A tyrosine stands out as the only aromatic residue in this patch of EthD, a protein from Caballeronia cordobensis. It sits on a helix, with a leucine and an isoleucine nearby, while neighboring strands offer backbone hydrogen bonds and a few charges. Our binder is a nanobody. All the structures and binding outcomes here are computational estimates, and none has been measured.

The target sequence: MKATYVKRIGLLRRKAGMSDQEFLDHWLNVHAELGRKLPKLRRYAVNFVDRTRFPQFGWDGFSELWFDSEEDLIASYGSAEANELMADVPNFTTEIAPLVALEFPVVGI

The starting nanobody: QVQLVESGGGLVQAEGSLRLSCLVSGDVIGFTSIGWYRQAPGKQREFVARILIGGDIKYADSVRGRFTISKDNSKKTLYLQMGSLQPEDTAVYYCRLNALFQYWGQGTQVTVSS

Co-folded model of the target and the binder:
């Protein structure tokens, strides 16, 4: 089993009154464009949760951001790019919850 | 990175009032959800009140109508005005902020005597 990356996961709950389309459009076309600028970022994915099938989960989606180490993650989130990214959060979200994990790829990638 | 420092706890008689403060280091308080939790001896830490991103406020049912949460972004400070205090409000009160990590303060003791 190979440890590849440290992963930052950001659970998101949408701003009140946003439709699915409005939330996704802002997330993919504005927020994610800021996020791709983060220094030391290796991979970045956005995950939209099917709240109809999974209403008890309570989150609209989560981001996944990969770094080579926790040191790189911390340095990246201390950058000017991270400040710009964080300043956008209130435009489309009402709540975030952070997770940091070690990823151990089992199959693929 | 981010540090949280609570103050304002103490010993107070039932039906009394206290105001808690939480000073937040760093310029993050305006962009995050921030709130108060408490832990009584022998119990799990429980939610008290939270200000969501965008300003909406949530309270635990046990404190609604008695406690008021507020913040001052220019002073980087979160507040909890606690009124009509009862002995069951006795706990260590913690400030919590979600940013890169989940950050907690050291806590401030509130003791309500009958």
């Amino acid at each position: 089993m190979k440890a590849t990356y440290v992963k930052r996961i950001g659970l998101l709950r949408r701003k009140a009154g946003m439709s699915d389309q409005e939330f996704l459009d802002h997330w993919l076309n504005v927020h994610a464009e800021l996020g791709r600028k983060l220094p030391k970022l290796r991979r970045y994915a956005v995950n939209f949760v099917d709240r109809t099938r999974f209403p008890q989960f309570g989150w609209d989606g989560f981001s996944e951001l990969w770094f080579d180490s926790e040191e790189d993650l911390i340095a990246s989130y201390g950058s000017a790019e991270a400040n710009e990214l964080m300043a956008d959060v209130p435009n489309f979200t009402t709540e975030i919850a952070p997770l940091v994990a070690l990823e151990f790829p089992v199959v693929g990638i | 990175q981010v540090q949280l420092v609570e103050s304002g706890g103490g010993l107070v008689q039932a039906e009394g009032s206290l105001r808690l403060s939480c000073l937040v280091s760093g310029d993050v308080i305006g962009f995050t959800s921030i709130g108060w939790y408490r832990q009584a001896p022998g119990k799990q830490r429980e939610f008290v009140a939270r200000i969501l991103i965008g300003g909406d406020i949530k309270y635990a049912d046990s404190v609604r109508g008695r406690f008021t949460i507020s913040k001052d972004n220019s002073k980087k400070t979160l507040y909890l005005q606690m009124g009509s205090l009862q002995p069951e409000d006795t706990a260590v009160y913690y400030c919590r902020l979600n940013a890169l990590f989940q950050y907690w303060g050291q806590g401030t003791q509130v003791t309500v005597s009958s």

Numbering runs sequentially along each chain rather than following an antibody scheme. At the start, the binder's CDR3 loop lays Leu100 and Phe101 against the target helix carrying Ile74 and Tyr77. In CDR2, Ile53 meets the target strand around Thr94, and Arg50 pairs with the target's Glu95. Each round mutates the running best, which is initially this design.

Is the Ala99→Pro variant a stronger binder? No, it's predicted to be far weaker. The binder's Ala99, in CDR3, makes a backbone hydrogen bond to the target's Arg8, and the variant finds no reliable binding pose. Proline adds bulk, stiffens the backbone and lacks an amide hydrogen, any of which could upset this loop.

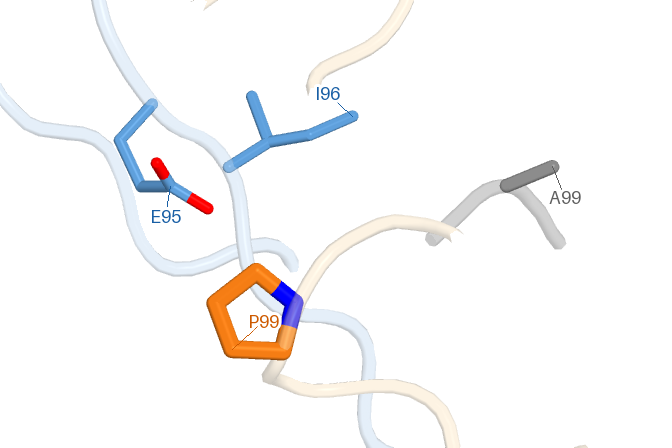
Ala99→Pro overlaid on the earlier pose near Glu95 and Ile96, with the old side chain gray, the new one orange and target residues blue. These views use one predicted model apiece and draw its polar contacts as dashes; the discussion ignores those that don't recur across predictions.

Does Phe31→His + Arg50→Ile bind more tightly than the running best? No; predicted binding is much weaker. Phe31 in CDR1 rested against the target's Ala87, and Arg50 formed the salt bridge with Glu95. The model cannot place the variant with confidence, and either mutation could be responsible.

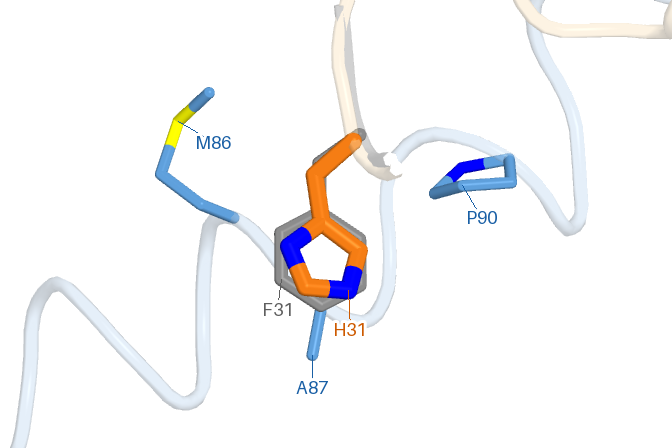
Phe31→His overlaid on the earlier pose near the target's Met86, Ala87 and Pro90.

Say we engineer Asn98→Ser into the binder. Gain, loss, or no real change? A predicted loss. Asn98 in CDR3 hydrogen-bonds to the backbone of the target's Ile96 and leans on Pro98. Serine is also polar but may be too short to reach, and no dependable pose emerges.

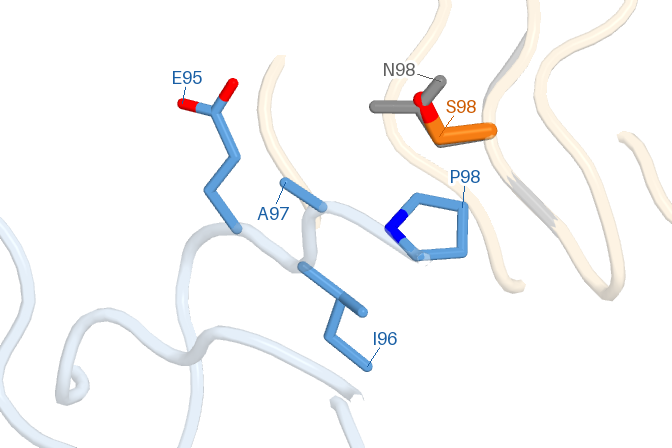
Asn98→Ser beside the target's Ile96, Ala97 and Pro98.

Is the Arg50→Thr variant a stronger binder? Yes, far stronger in the prediction, and it becomes the running best. The salt bridge to Glu95 disappears, and threonine makes no consistent target contact of its own.

The changes lie around it. The binder's Ile29 now meets the target's Tyr77, Thr32 meets Ile96, and Leu52 meets Glu95. Meanwhile Phe31 leaves the target's Ala87, Ser33 loses its hydrogen bond to Glu95, and Ile53 gives up a hydrogen bond to Thr94 while keeping the backbone-to-backbone link. Removing the long arginine plausibly lets the loops settle into a better fit, worth more than the exposed charge pair.

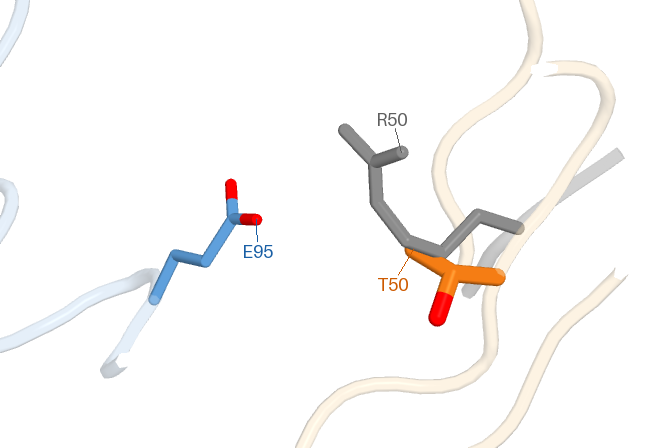
Arg50→Thr near the target's Glu95.

Does Ala99→Met bind more tightly than the new running best? No; modelled binding is far weaker, with no convincing pose. Ala99 now only grazes the target's Pro98. Since both proline and methionine fare badly, a small side chain may be what lets CDR3 hold its shape.

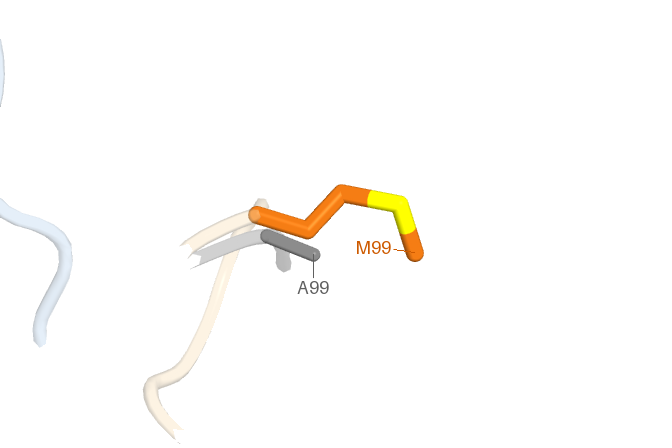
Ala99→Met overlaid on the earlier pose, with no target residue close enough to draw.

Say we introduce Leu52→Asn + Leu100→Tyr. Gain, loss, or no real change? A large predicted loss. In CDR2, Leu52's contact with the target's Glu95 gives way to a faint brush with Pro90. Tyr100 keeps leucine's contacts with the target's Leu73, Ile74 and Tyr77, drops Arg8 and hydrogen-bonds to Glu70.

The binder's Arg96 also gains a salt bridge to Glu95, but Phe101 slips off Ile74. The new polar bonds apparently fail to make up for disturbed packing, though we can't divide the blame between the mutations.

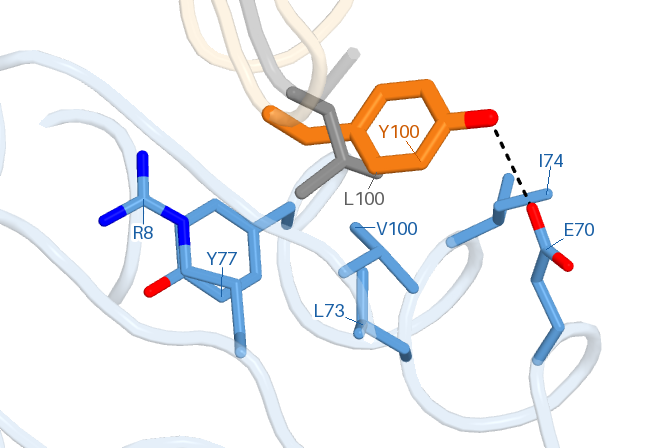
Leu100→Tyr among the target's Arg8, Glu70, Leu73, Ile74 and Tyr77.

Is the Ile29→Leu variant a stronger binder? Yes, it's predicted to be stronger, and we carry it forward. This CDR1 position keeps its contact with the target's Tyr77 and now reaches Gly78, while the binder's Leu100 gains a backbone hydrogen bond to Arg8. Leucine branches farther from the backbone than isoleucine, which may suit the open helix surface at a glycine.

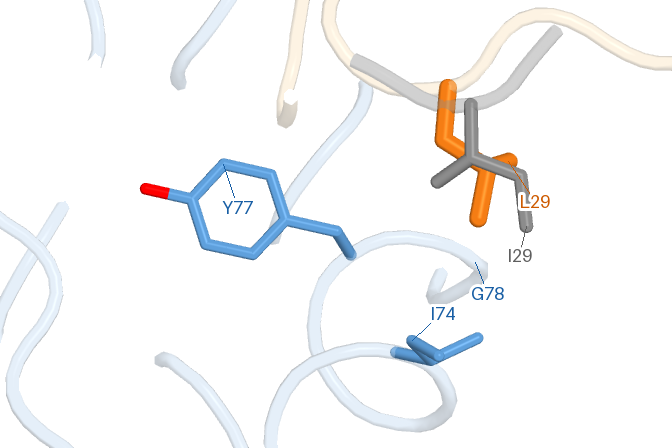
Ile29→Leu beside the target's Ile74, Tyr77 and Gly78.

Does Phe31→Leu + Gly54→Met tighten binding? No; it's computed to be much weaker, and the variant has no trustworthy pose. Phe31 only skimmed the target's Met86, and Gly54 in CDR2 had no lasting contact, so the interface offers little explanation. Either residue might be supporting its loop's shape.

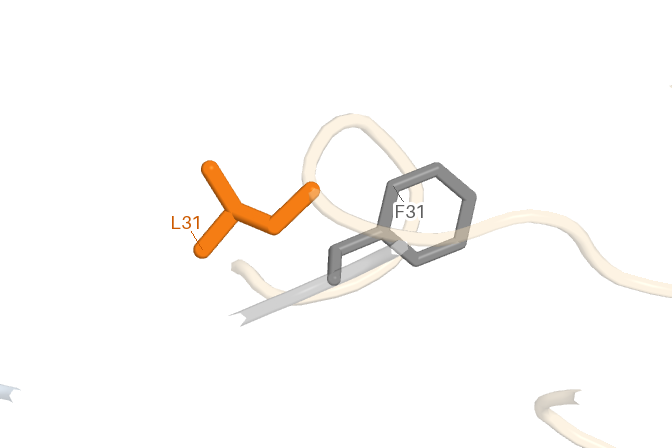
Phe31→Leu overlaid on the earlier pose, with no target residue within drawing range.

Suppose we make Ser33→Gln + Ile34→Met. Gain, loss, or no real change? A predicted gain, and both mutations join the running best. Neither CDR1 position had a stable target contact. The longer Gln33 now lies against the target's Glu95, while Met34 still makes none. Glutamine's reach is a tempting explanation, but methionine could be helping from within the nanobody.

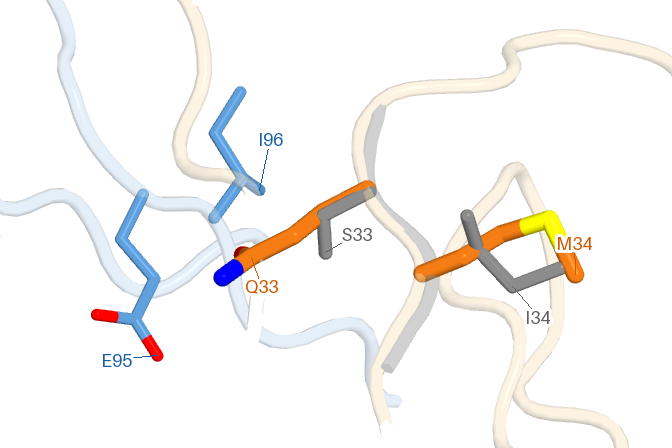
Ser33→Gln + Ile34→Met near the target's Glu95 and Ile96.

Is the Ile53→Trp + Ala99→Gln variant a stronger binder? No, it's expected to be far weaker, and the model can't settle on a pose. Ile53 nestles among the target's Val89, Pro90 and Thr93 through Ile96, its backbone bonded to that of Thr94. Ala99 lightly touches Arg8 and Pro98. Tryptophan may crowd the first site, but replacing Ala99 has already proved costly alone.

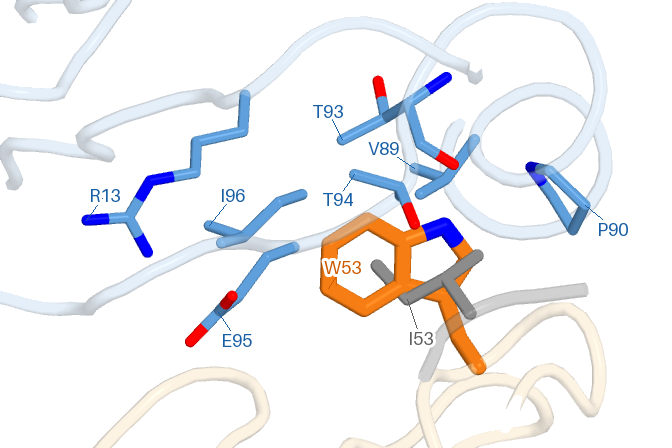
Ile53→Trp overlaid on the earlier pose among the target's Val89, Pro90 and Thr93 through Ile96.

Does Phe101→Leu bind more tightly than the running best? No; predicted binding drops sharply. Phe101 spans the target's Glu70, Ile74 and Val100, whereas leucine sits against Leu73 and Tyr77.

Other binder residues move too. Leu29 leaves the target's Ile74 and Tyr77 for Asn83, Thr32 loses Ile96 as Asn98 packs against it, and Leu100 picks up Ala82. The broad aromatic ring seems to hold the binder in register in a way that a smaller hydrophobic group cannot.

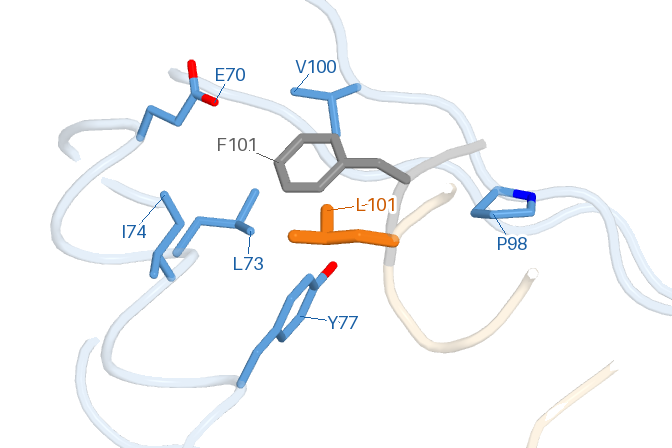
Phe101→Leu near the target's Glu70, Leu73, Ile74, Tyr77 and Val100.

Say we put in Ile53→Pro. Gain, loss, or no real change? A large loss in the prediction. Of isoleucine's broad footprint on the target, proline keeps only Thr94 and Glu95. The backbone bond to Thr94 goes, as does the bond from the binder's Asn98 to Ile96. Proline cannot donate a backbone hydrogen bond, and its compact ring probably fills this site poorly.

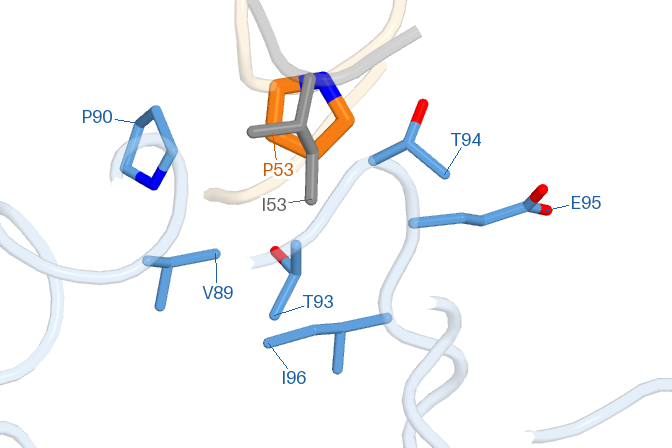
Ile53→Pro beside the target's Val89, Pro90, Thr94 and Glu95.

Is the Leu100→Asn variant a stronger binder? No, it's modelled as much weaker, without a credible pose. The binder's Leu100 sits against the target's Arg8, Leu73, Ile74 and Tyr77. Asparagine has a similar outline, but its amide would likely shed water here without finding good hydrogen-bond partners.

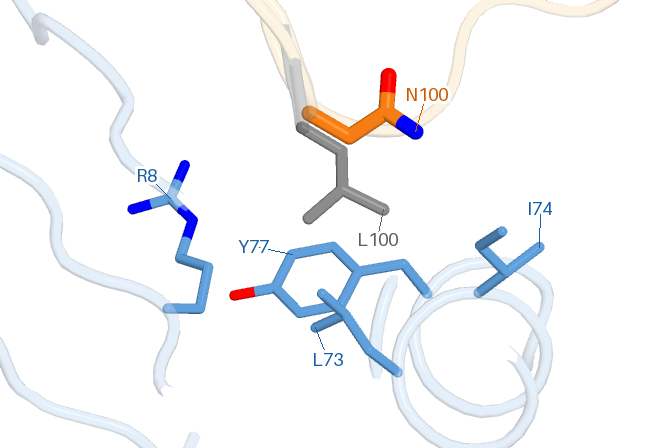
Leu100→Asn overlaid on the earlier pose near the target's Arg8, Leu73, Ile74 and Tyr77.

Does Phe101→Arg improve on the running best? No; predicted binding is far weaker. Arginine could in principle pair with the target's Glu70, yet no firm pose appears. A flexible, charged chain is probably a poor substitute for a ring lying across the target's Ile74 and Val100.

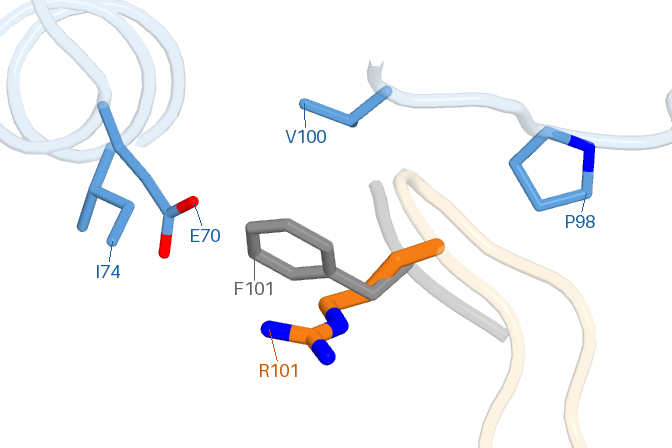
Phe101→Arg overlaid on the earlier pose near the target's Glu70, Ile74 and Val100.

Say we combine Ile53→Val + Phe101→Gln. Gain, loss, or no real change? A large computed loss, with the pose left uncertain. Valine trims the side chain that covers the target's Val89 and Pro90, and glutamine removes the ring from Ile74 and Val100. Other replacements of Phe101 are damaging alone, so this tells us little about valine.

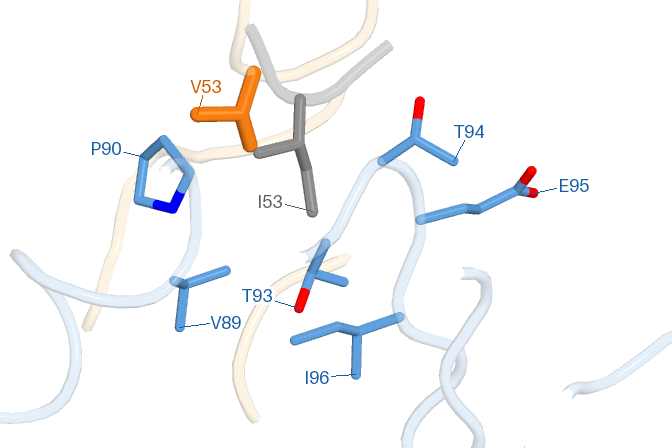
Ile53→Val overlaid on the earlier pose near the target's Val89, Pro90 and Thr94.

Is the Leu29→Tyr variant a stronger binder? No, it's predicted to bind about as well, and leucine stays. In the running best, Leu29 touches the target's Ile74 and Tyr77. Tyrosine keeps both and adds Gly78, suggesting room for a ring but no clear reward for one.

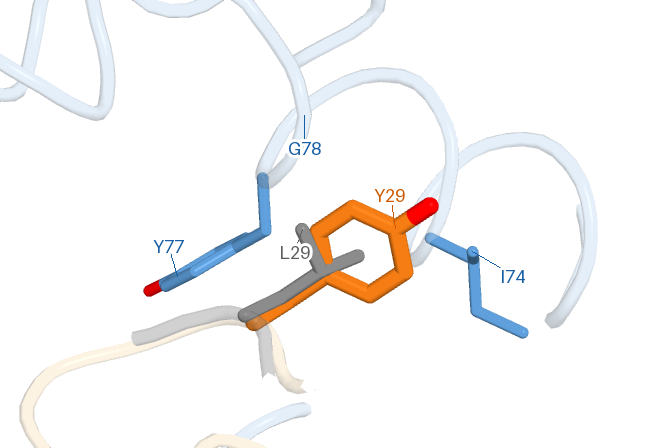
Leu29→Tyr beside the target's Ile74, Tyr77 and Gly78.

Does Leu29→Phe + Ile53→His bind more tightly? No; modelled binding is weaker. Phe29 makes the same contacts as tyrosine did. His53 keeps the backbone link to the target's Thr94 and adds hydrogen bonds to Thr93, but loses Val89.

The binder's Phe31 moves onto the target's Met86, Val89 and Pro90, while Thr32 loses its contact with Ile96 and Asn98 its bond there. Since position 29 tolerates a ring, histidine is the likelier culprit, though it isn't tested alone.

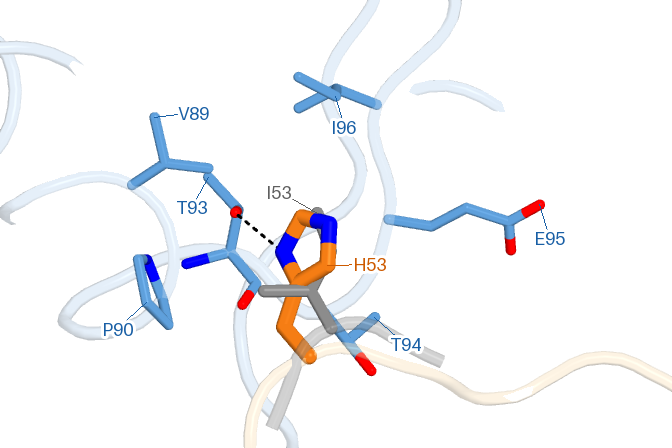
Ile53→His among the target's Val89, Pro90, Thr93 and Thr94.

Suppose we try Leu52→Phe. Gain, loss, or no real change? A large predicted loss. Leu52 only brushes the target's Thr94 and Glu95, and phenylalanine presses more fully against Glu95. Next door, however, the binder's Ile53 loses Thr93 and Thr94, including the backbone bond. Position 52 seems to matter mainly for how it positions its neighbor.

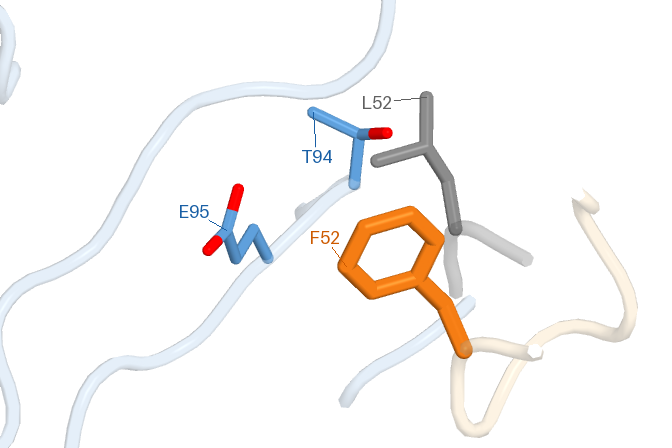
Leu52→Phe beside the target's Thr94 and Glu95.

Is the Leu100→Val + Gln102→Arg variant a stronger binder? No, it's expected to be far weaker. Val100 makes a backbone hydrogen bond to the target's Arg8 and still touches Tyr77, but no longer reaches Leu73 or Ile74. Also in CDR3, Gln102 grazed the target's Pro98, and arginine merely grazes Ala97 as well. The binder's Ile53 loses Val89. The shorter valine is a plausible cause, although the two mutations aren't separated.

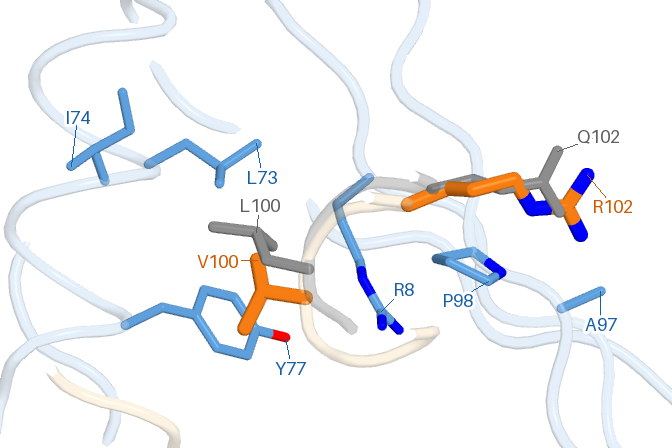
Leu100→Val + Gln102→Arg near the target's Arg8, Leu73, Ile74, Tyr77 and Pro98.

The best design overall carries Ile29→Leu + Ser33→Gln + Ile34→Met + Arg50→Thr. It is predicted to bind far better than the starting nanobody, with a confidently modelled interface.

Its sequence: QVQLVESGGGLVQAEGSLRLSCLVSGDVLGFTQMGWYRQAPGKQREFVATILIGGDIKYADSVRGRFTISKDNSKKTLYLQMGSLQPEDTAVYYCRLNALFQYWGQGTQVTVSS

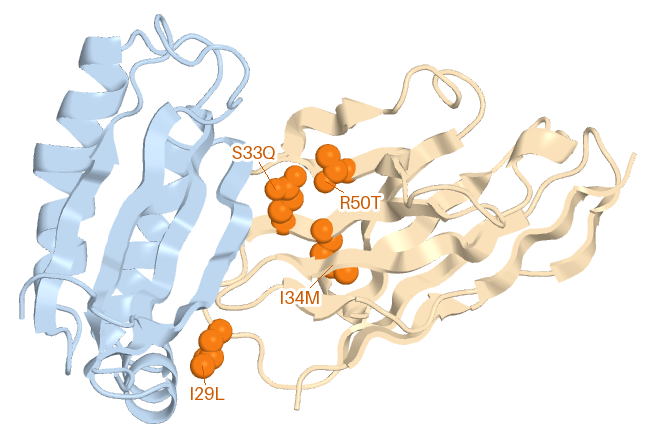
The final complex, with the target pale blue, the binder pale orange and the side chains that differ from the start as orange spheres.

So what does this target want? On the helix carrying its Ile74 and Tyr77, the predictions favor a hydrophobic grip from the binder: leucine at 100, phenylalanine at 101, and leucine or tyrosine at 29. Along the target's strand, they favor Ile53 with its backbone bonded to Thr94, and Asn98 reaching the backbone of Ile96. The binder's Thr32 and Gln33 complete the surface against Ile96 and Glu95.

Around those anchors, the models prefer alanine at 99, leucine at 52 and threonine over arginine at 50. They argue against proline at 53 or 99, and against smaller or polar substitutes at 100 and 101. Nor is it worth chasing a salt bridge or an extra hydrogen bond at the expense of fit: the largest predicted gain comes from a mutation that gives up a salt bridge.